Shaping a nanobody against dihydroneopterin aldolase

A phenylalanine on a helix, with glutamate and lysine close by, marks this site on bacterial dihydroneopterin aldolase, an enzyme of folate synthesis.

Target: MSQKITTLIKDHEFETIIGMLDFERTTPQKVRMNASFCSSGFIDYVSVIEFIEKFYNERKFKSVEESLEATSKALKENFKDLISLNLEILKIEILKNATVGAKIESVY

Starting nanobody: EVQLVESGGGVVQPGRSLRLSCAASGFTFDDYIMHWVRQAPGKGLEWIGNIFVGGLQFYNPSLKSLVTISRDDSTNTLYLQMNSLRAEDTAIYYCARNPPSLFSTNPSQLDYWGKGTLVTVSS

Predicted structure:
Amino acid sequence: MSQKITTLIKDHEFETIIGMLDFERTTPQKVRMNASFCSSGFIDYVSVIEFIEKFYNERKFKSVEESLEATSKALKENFKDLISLNLEILKIEILKNATVGAKIESVY
Amino acid sequence: EVQLVESGGGVVQPGRSLRLSCAASGFTFDDYIMHWVRQAPGKGLEWIGNIFVGGLQFYNPSLKSLVTISRDDSTNTLYLQMNSLRAEDTAIYYCARNPPSLFSTNPSQLDYWGKGTLVTVSS
């Protein structure tokens, strides 16, 4: 029997400066994060959430795609037991009738 | 052998600033999350904050406005800047390393510690 436990973070919302539009550079917008990861040792999902929020707020990313690449790298550097990561960031306020964003899938 | 050596402690007047250093050796410093912890006389250990690989910092909310943690990976040195010191900041200040296998802000789970440097805030 082969078993794999994937840790889930679902529907976590936080505010951050993200995007290239003039108002996006100065006005925080709400984003929704979904993530899943596997690790060889224990990684506390609260610590991962707090890291991601702080990282986004420090970096004020100009695109969701840039943010995903940078965050995937930074998470591995700081949570060395990570094996794989799926991370999805959605802009939930930018469009009236749609939620848009991107997802990264990393295997380390 | 992992070694952490704090320096910069001493007697300072209230309201003054002080910068502590922690010299690290025996491991690849830039691969590790590093912490500052203090212990006031007769009290338990109090986590001050940490600095992640890449420089992101987290602080004890009660101390956030008083302290700044930085690192210089080229000299393997961790720093603690303390401002507007008060008598209640009198303590032994330790630098400590986050173990490679887990992340924790609980001082009991940090794997290597310096011997500490005493800061006395007194008029």
């Amino acid at each position: 029997m082969s078993q794999k436990i994937t840790t889930l973070i679902k529907d976590h919302e936080f505010e951050t400066i993200i995007g290239m539009l003039d108002f996006e550079r100065t006005t925080p917008q709400k984003v929704r994060m979904n993530a899943s990861f596997c690790s060889s040792g224990f990684i506390d999902y609260v610590s991962v959430i707090e890291f991601i929020e702080k990282f986004y707020n420090e970096r004020k990313f100009k695109s969701v795609e840039e943010s995903l690449e940078a965050t995937s790298k930074a998470l591995k550097e700081n949570f060395k037991d990570l094996i794989s990561l799926n991370l999805e960031i959605l802009k939930i306020e930018i469009l009236k009738n749609a939620t848009v964003g991107a997802k990264i899938e990393s295997v380390y | 052998e992992v070694q952490l050596v704090e320096s910069g402690g001493g007697v300072v007047q209230p309201g003054r600033s002080l910068r502590l250093s922690c010299a690290a050796s025996g491991f690849t410093f830039d691969d590790y999350i590093m912490h500052w912890v203090r212990q006031a006389p007769g009290k338990g250990l109090e986590w001050i904050g940490n600095i992640f690989v890449g420089g992101l910092q987290f602080y004890n909310p009660s101390l956030k406005s008083l302290v700044t943690i930085s690192r210089d990976d080229s000299t393997n040195t961790l720093y603690l800047q303390m401002n507007s010191l008060r008598a209640e900041d009198t303590a032994i200040y330790y630098c400590a390393r986050n173990p490679p296998s887990l992340f924790s802000t609980n001082p009991s789970q940090l794997d290597y510690w310096g011997k500490g440097t005493l800061v006395t805030v007194s008029s």

All structures are computed, and each mutation's effect is inferred from the modelled interface rather than measured. Numbering runs sequentially along each chain, without an antibody scheme. Mutations are always in the binder, and each variant is built on and compared with the reference, the best design so far.

Problem 1. Leu56 in CDR2 rests against target Phe51, Lys54, Phe55 and Glu58. Would Leu56Arg outcompete the reference?

Solution. No, it is predicted to lose. No reliable pose emerges, but a positive charge may sit poorly near target Lys54 and Arg59.

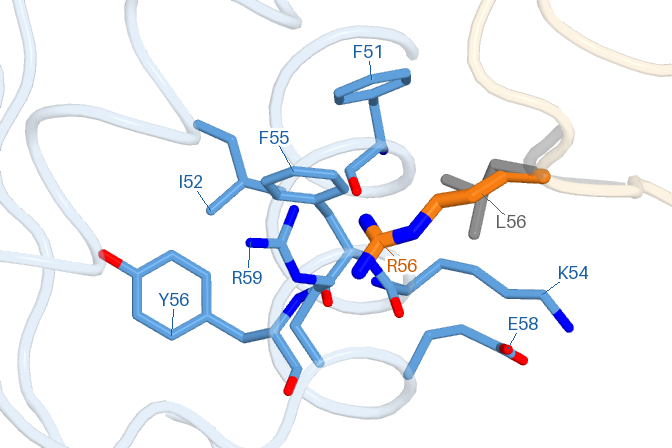
Leu56Arg laid onto the reference pose, with the old side chain gray, the new one orange, and target residues including Lys54, Phe55 and Arg59 blue. These views use one predicted model apiece and draw its polar contacts as dashes; a bond that most other predictions lack is treated as absent in the text.

Problem 2. Pro100 in CDR3 grazes target Asp81. Explain what Pro100Glu does to binding.

Solution. Predicted binding is essentially unchanged. Glutamate only brushes target Lys80 and Asp81, probably too lightly to matter.

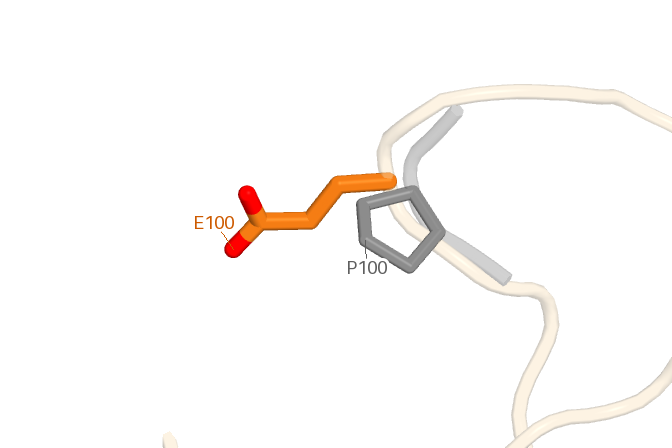
Pro100Glu, with no target residue near enough to draw.

Problem 3. Val53 in CDR2 lies against target Asn78 and makes a backbone hydrogen bond to it. Would swapping in Val53Leu be an upgrade?

Solution. No, a predicted downgrade. The pose becomes uncertain; a longer side chain may crowd that hydrogen bond.

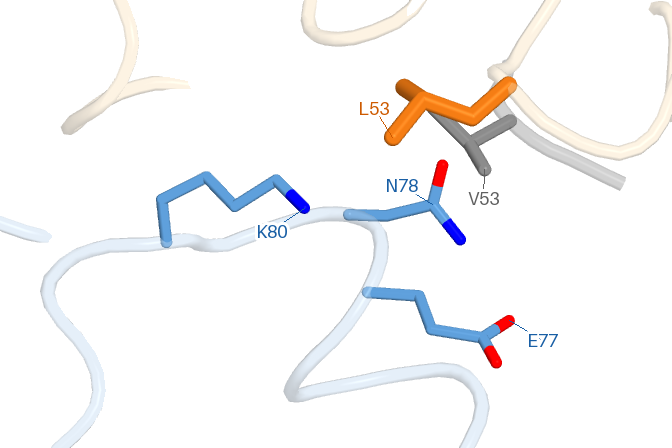
Val53Leu with target Glu77, Asn78 and Lys80.

Problem 4. Binder Pro100 just reaches target Asp81. Would Pro100Val outcompete the reference?

Solution. Plausibly not; the models look evenly matched. Valine meets target Lys80 and binder Ile33 meets target Asn78, without evident benefit.

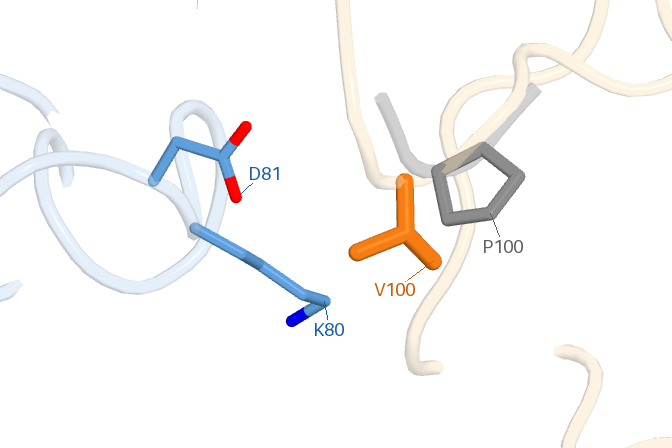
Pro100Val with target Lys80 and Asp81.

Problem 5. Leu102 in CDR3 has no steady target contact. Explain what Leu102Tyr does to binding.

Solution. It enhances predicted binding, and this variant becomes the reference. Tyrosine brushes target Phe42, while binder Phe52 loses target Phe79. Two aromatic rings may suit each other, though so light a contact explains little.

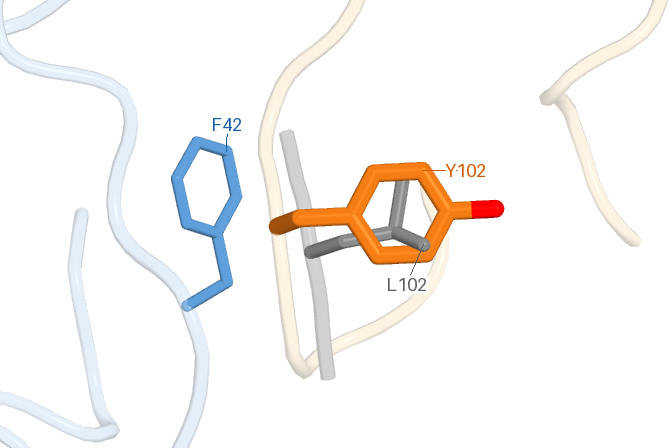
Leu102Tyr with target Phe42.

Problem 6. Phe52 in CDR2 presses on target Phe51 and Asn78. Suppose someone swaps in Phe52Leu. Is that an upgrade?

Solution. Yes, a large predicted upgrade, which is carried forward. Leucine keeps only target Phe51, and the pose shifts. Binder Val53 gains packing against target Glu77 and Asn78, and binder Phe58 against target Phe55. Binder Asp31 loses its backbone hydrogen bond to target Lys80, and binder Leu56 leaves target Phe51 and Lys54. The smaller side chain probably lets the nanobody settle differently.

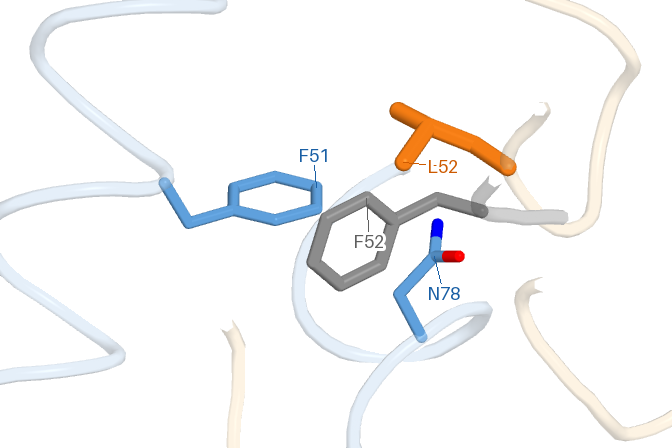
Phe52Leu with target Phe51 and Asn78.

Problem 7. Gln57 in CDR2 grazes target Glu58. Ser101 in CDR3 touches target Phe42 and hydrogen bonds to the target backbone at Phe42 and Asp44. Would Gln57Thr with Ser101Arg outcompete the reference?

Solution. No, the pair is expected to lose. Those contacts persist, arginine adds a salt bridge to target Asp81, and binder Leu56 reaches target Arg59. The contacts do not explain the loss.

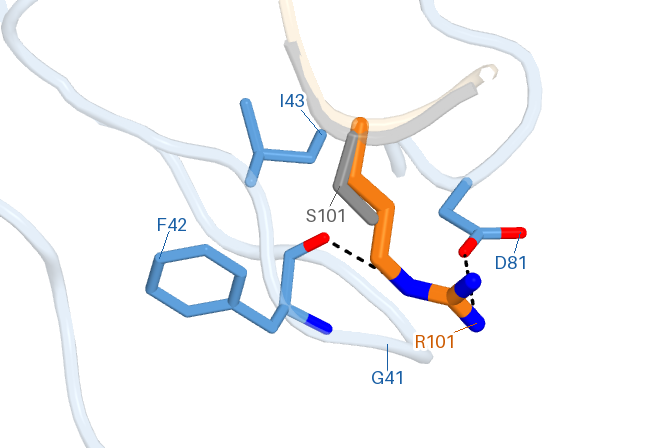
Ser101Arg with target Phe42, Ile43 and Asp81.

Problem 8. Binder Leu56 lies against target Phe55 and Glu58, and binder Gln57 brushes the latter. Explain what Leu56Asp with Gln57Thr does to binding.

Solution. Modelled binding stays about level. Aspartate keeps target Phe55 and trades Glu58 for a salt bridge with Arg59, perhaps an even exchange. Threonine still brushes target Glu58.

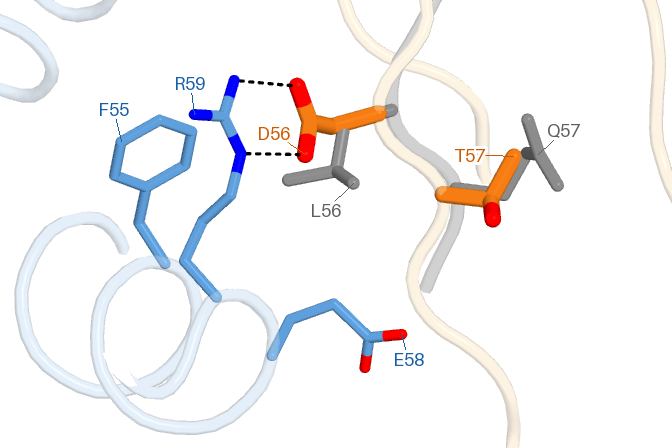
Leu56Asp and Gln57Thr with target Phe55, Glu58 and Arg59.

Problem 9. Binder Leu56 meets target Phe55 and Glu58, while binder Ser101 holds the target loop at Phe42 and Asp44. Would Leu56Asn with Ser101Arg be an upgrade?

Solution. No, a computed downgrade. Asparagine keeps only target Phe55. Arginine pairs with target Asp81 but loses the hydrogen bond to Phe42. Among other shifts, binder Phe103 leaves target Lys54. Both variants carrying Ser101Arg fare worse, suggesting this loop prefers a small partner, though neither isolates that mutation.

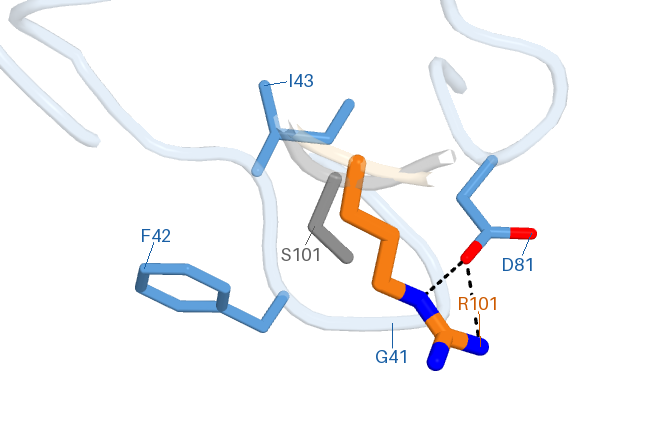
Ser101Arg with target Gly41, Phe42, Ile43 and Asp81.

Problem 10. Ile33 in CDR1 leans on target Asn78. Would Ile33Thr outcompete the reference?

Solution. No, it is predicted to lose heavily. Threonine hydrogen bonds to target Asn78, but binder Phe58 leaves target Phe55, and binder Lys64 loses its salt bridge to target Glu58. Nonpolar packing here may be worth more than a hydrogen bond that competes with water.

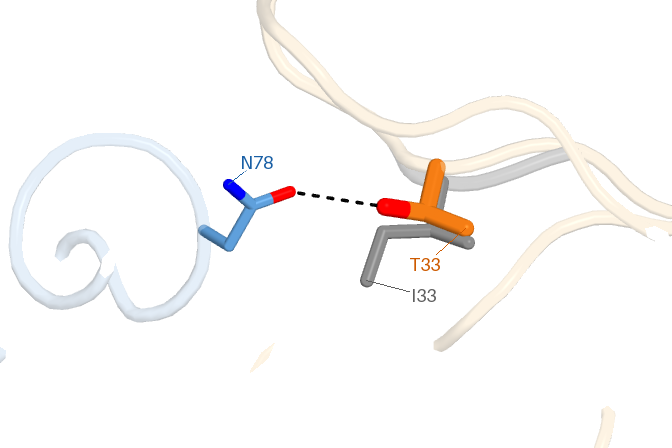
Ile33Thr with target Asn78.

Problem 11. Binder Pro100 skims target Asn78, Phe79 and Lys80. Explain what Pro100Gln does to binding.

Solution. It leaves predicted binding much the same. Glutamine lies against target Lys80 and hydrogen bonds to its backbone, and binder Phe103 reaches target Phe79. Ordering a flexible side chain may offset these gains.

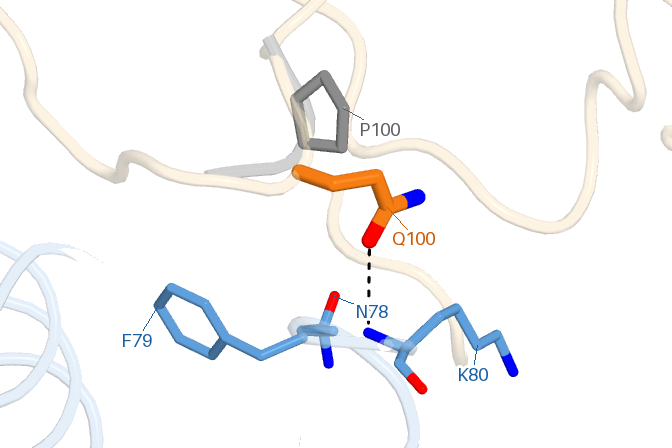
Pro100Gln with target Asn78, Phe79 and Lys80.

Problem 12. Binder Val53 fits against target Glu77 and Asn78. Phe103 in CDR3 contacts target Ser47, Glu50, Phe51 and Lys54, with a backbone hydrogen bond to Ser47. Would Val53Leu with Phe103Asp be an upgrade?

Solution. No, a large predicted downgrade, with no dependable pose. Val53Leu alone is unfavorable in the starting design, and replacing a ring with a negative charge near target Glu50 plausibly adds harm.

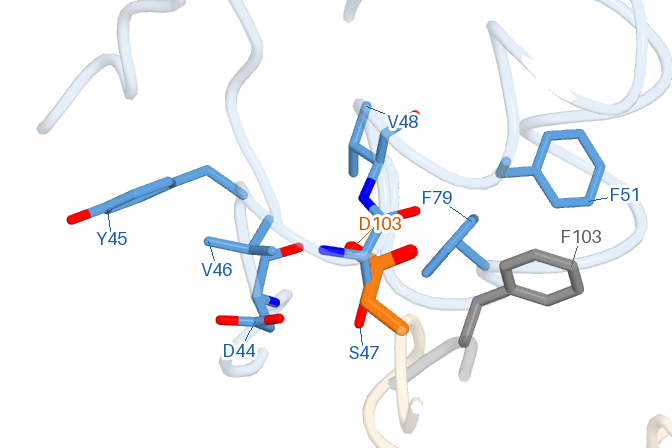
Phe103Asp laid onto the reference pose, with target Asp44, Ser47, Phe51 and Phe79.

Problem 13. Binder Val53 touches target Glu77 and Asn78, with a backbone hydrogen bond to the latter. Would Val53Met outcompete the reference?

Solution. No, it is expected to lose by a wide margin. Methionine retains only the packing against target Asn78. Binder Ile33 leaves that residue, and binder Leu56 and Phe58 leave target Glu58. Despite gains elsewhere, the longer side chain seems to disturb the fit.

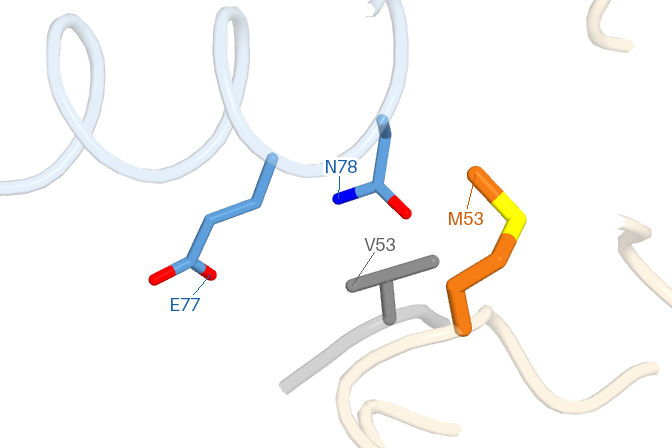
Val53Met with target Glu77 and Asn78.

Problem 14. Binder Leu56 contacts target Phe55 and Glu58, and binder Tyr102 rests on target Phe42 and Asp44. Explain what Leu56Phe with Tyr102Phe does to binding.

Solution. Computed binding hardly moves. Both positions keep their partners, and binder Phe56 adds target Arg59. The tyrosine hydroxyl looks dispensable, unless the mutations offset each other.

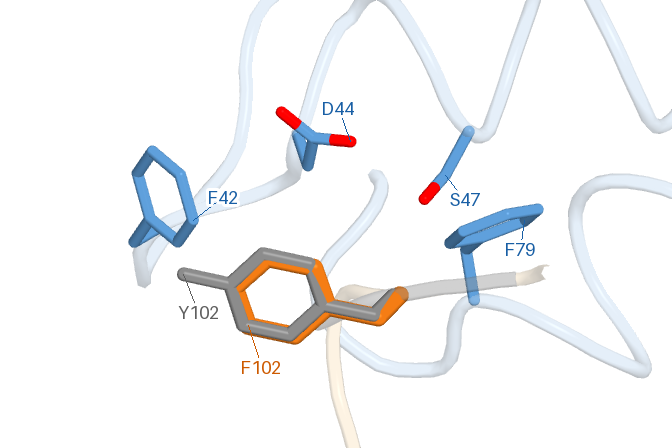
Tyr102Phe with target Phe42, Asp44, Ser47 and Phe79.

Problem 15. In CDR3, Pro100 skims target Asn78, Phe79 and Lys80, and Thr105 grazes target Glu50 and Lys54. Would Pro100Leu with Thr105Asp be an upgrade?

Solution. Yes, a predicted upgrade, and both enter the reference. Leucine settles against target Lys80, aspartate brushes target Lys54, and binder Phe103 gains target Phe79. Binder Phe58 and Lys64 lose target Phe55 and Glu58, respectively. Added packing or charge attraction could be responsible; neither mutation is tested alone.

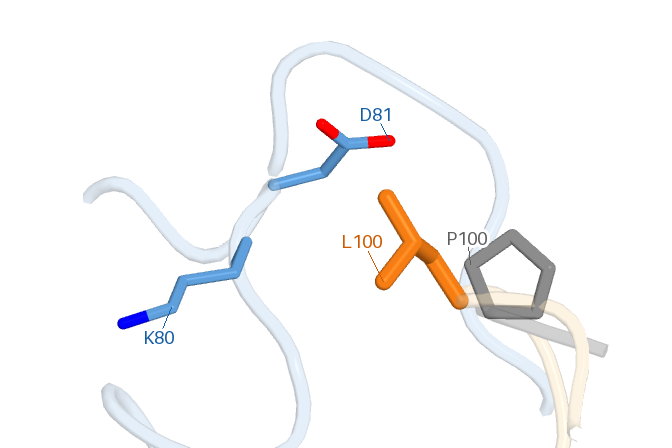
Pro100Leu with target Lys80 and Asp81.

Problem 16. Binder Val53 sits against target Glu77 and Asn78, and binder Leu100 against target Lys80. Would Val53His with Leu100Phe outcompete the reference?

Solution. No, it is predicted to fall far behind, and no trustworthy pose emerges. Crowding at binder position 53 would fit the leucine and methionine results, though Leu100Phe may contribute.

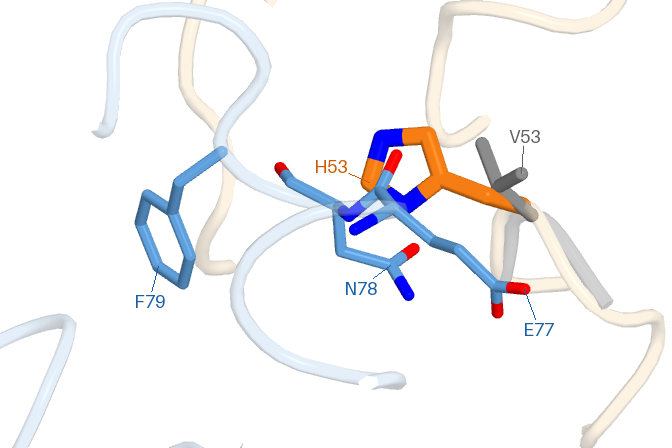
Val53His laid onto the reference pose, with target Glu77, Asn78 and Phe79.

The best design overall carries Phe52Leu, Pro100Leu, Leu102Tyr and Thr105Asp. Its interface is confidently modelled, and its predicted binding is far better than the starting nanobody's.

Final nanobody: EVQLVESGGGVVQPGRSLRLSCAASGFTFDDYIMHWVRQAPGKGLEWIGNILVGGLQFYNPSLKSLVTISRDDSTNTLYLQMNSLRAEDTAIYYCARNPLSYFSDNPSQLDYWGKGTLVTVSS

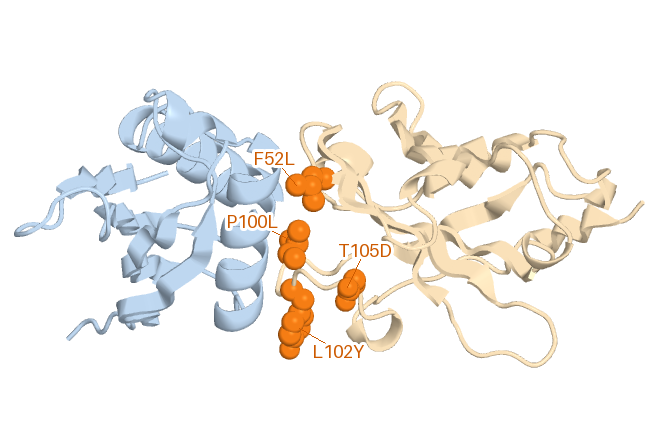
The final complex, with the target pale blue, the binder pale orange, and side chains that differ from the start as orange spheres.

Against this target, the predictions favor modestly sized nonpolar side chains on the helices: binder Leu52 on target Phe51, and binder Ile33 and Val53 around target Asn78. In CDR3, they favor small Ser101 along the target loop's backbone, an aromatic ring at 102 beside target Phe42, and Phe103 against target Ser47, Phe51 and Phe79, although the evidence at 101 and 103 comes from paired mutations. Binder Leu100 and Asp105 are favored together, near target Lys80 and Lys54.

Binder position 56 appears more tolerant, as do several substitutions at 100. The predictions argue against longer side chains at binder position 53, phenylalanine at 52, threonine at 33 and arginine at 56, and probably against arginine at 101 and aspartate at 103. An extra hydrogen bond or salt bridge does not by itself ensure better predicted binding.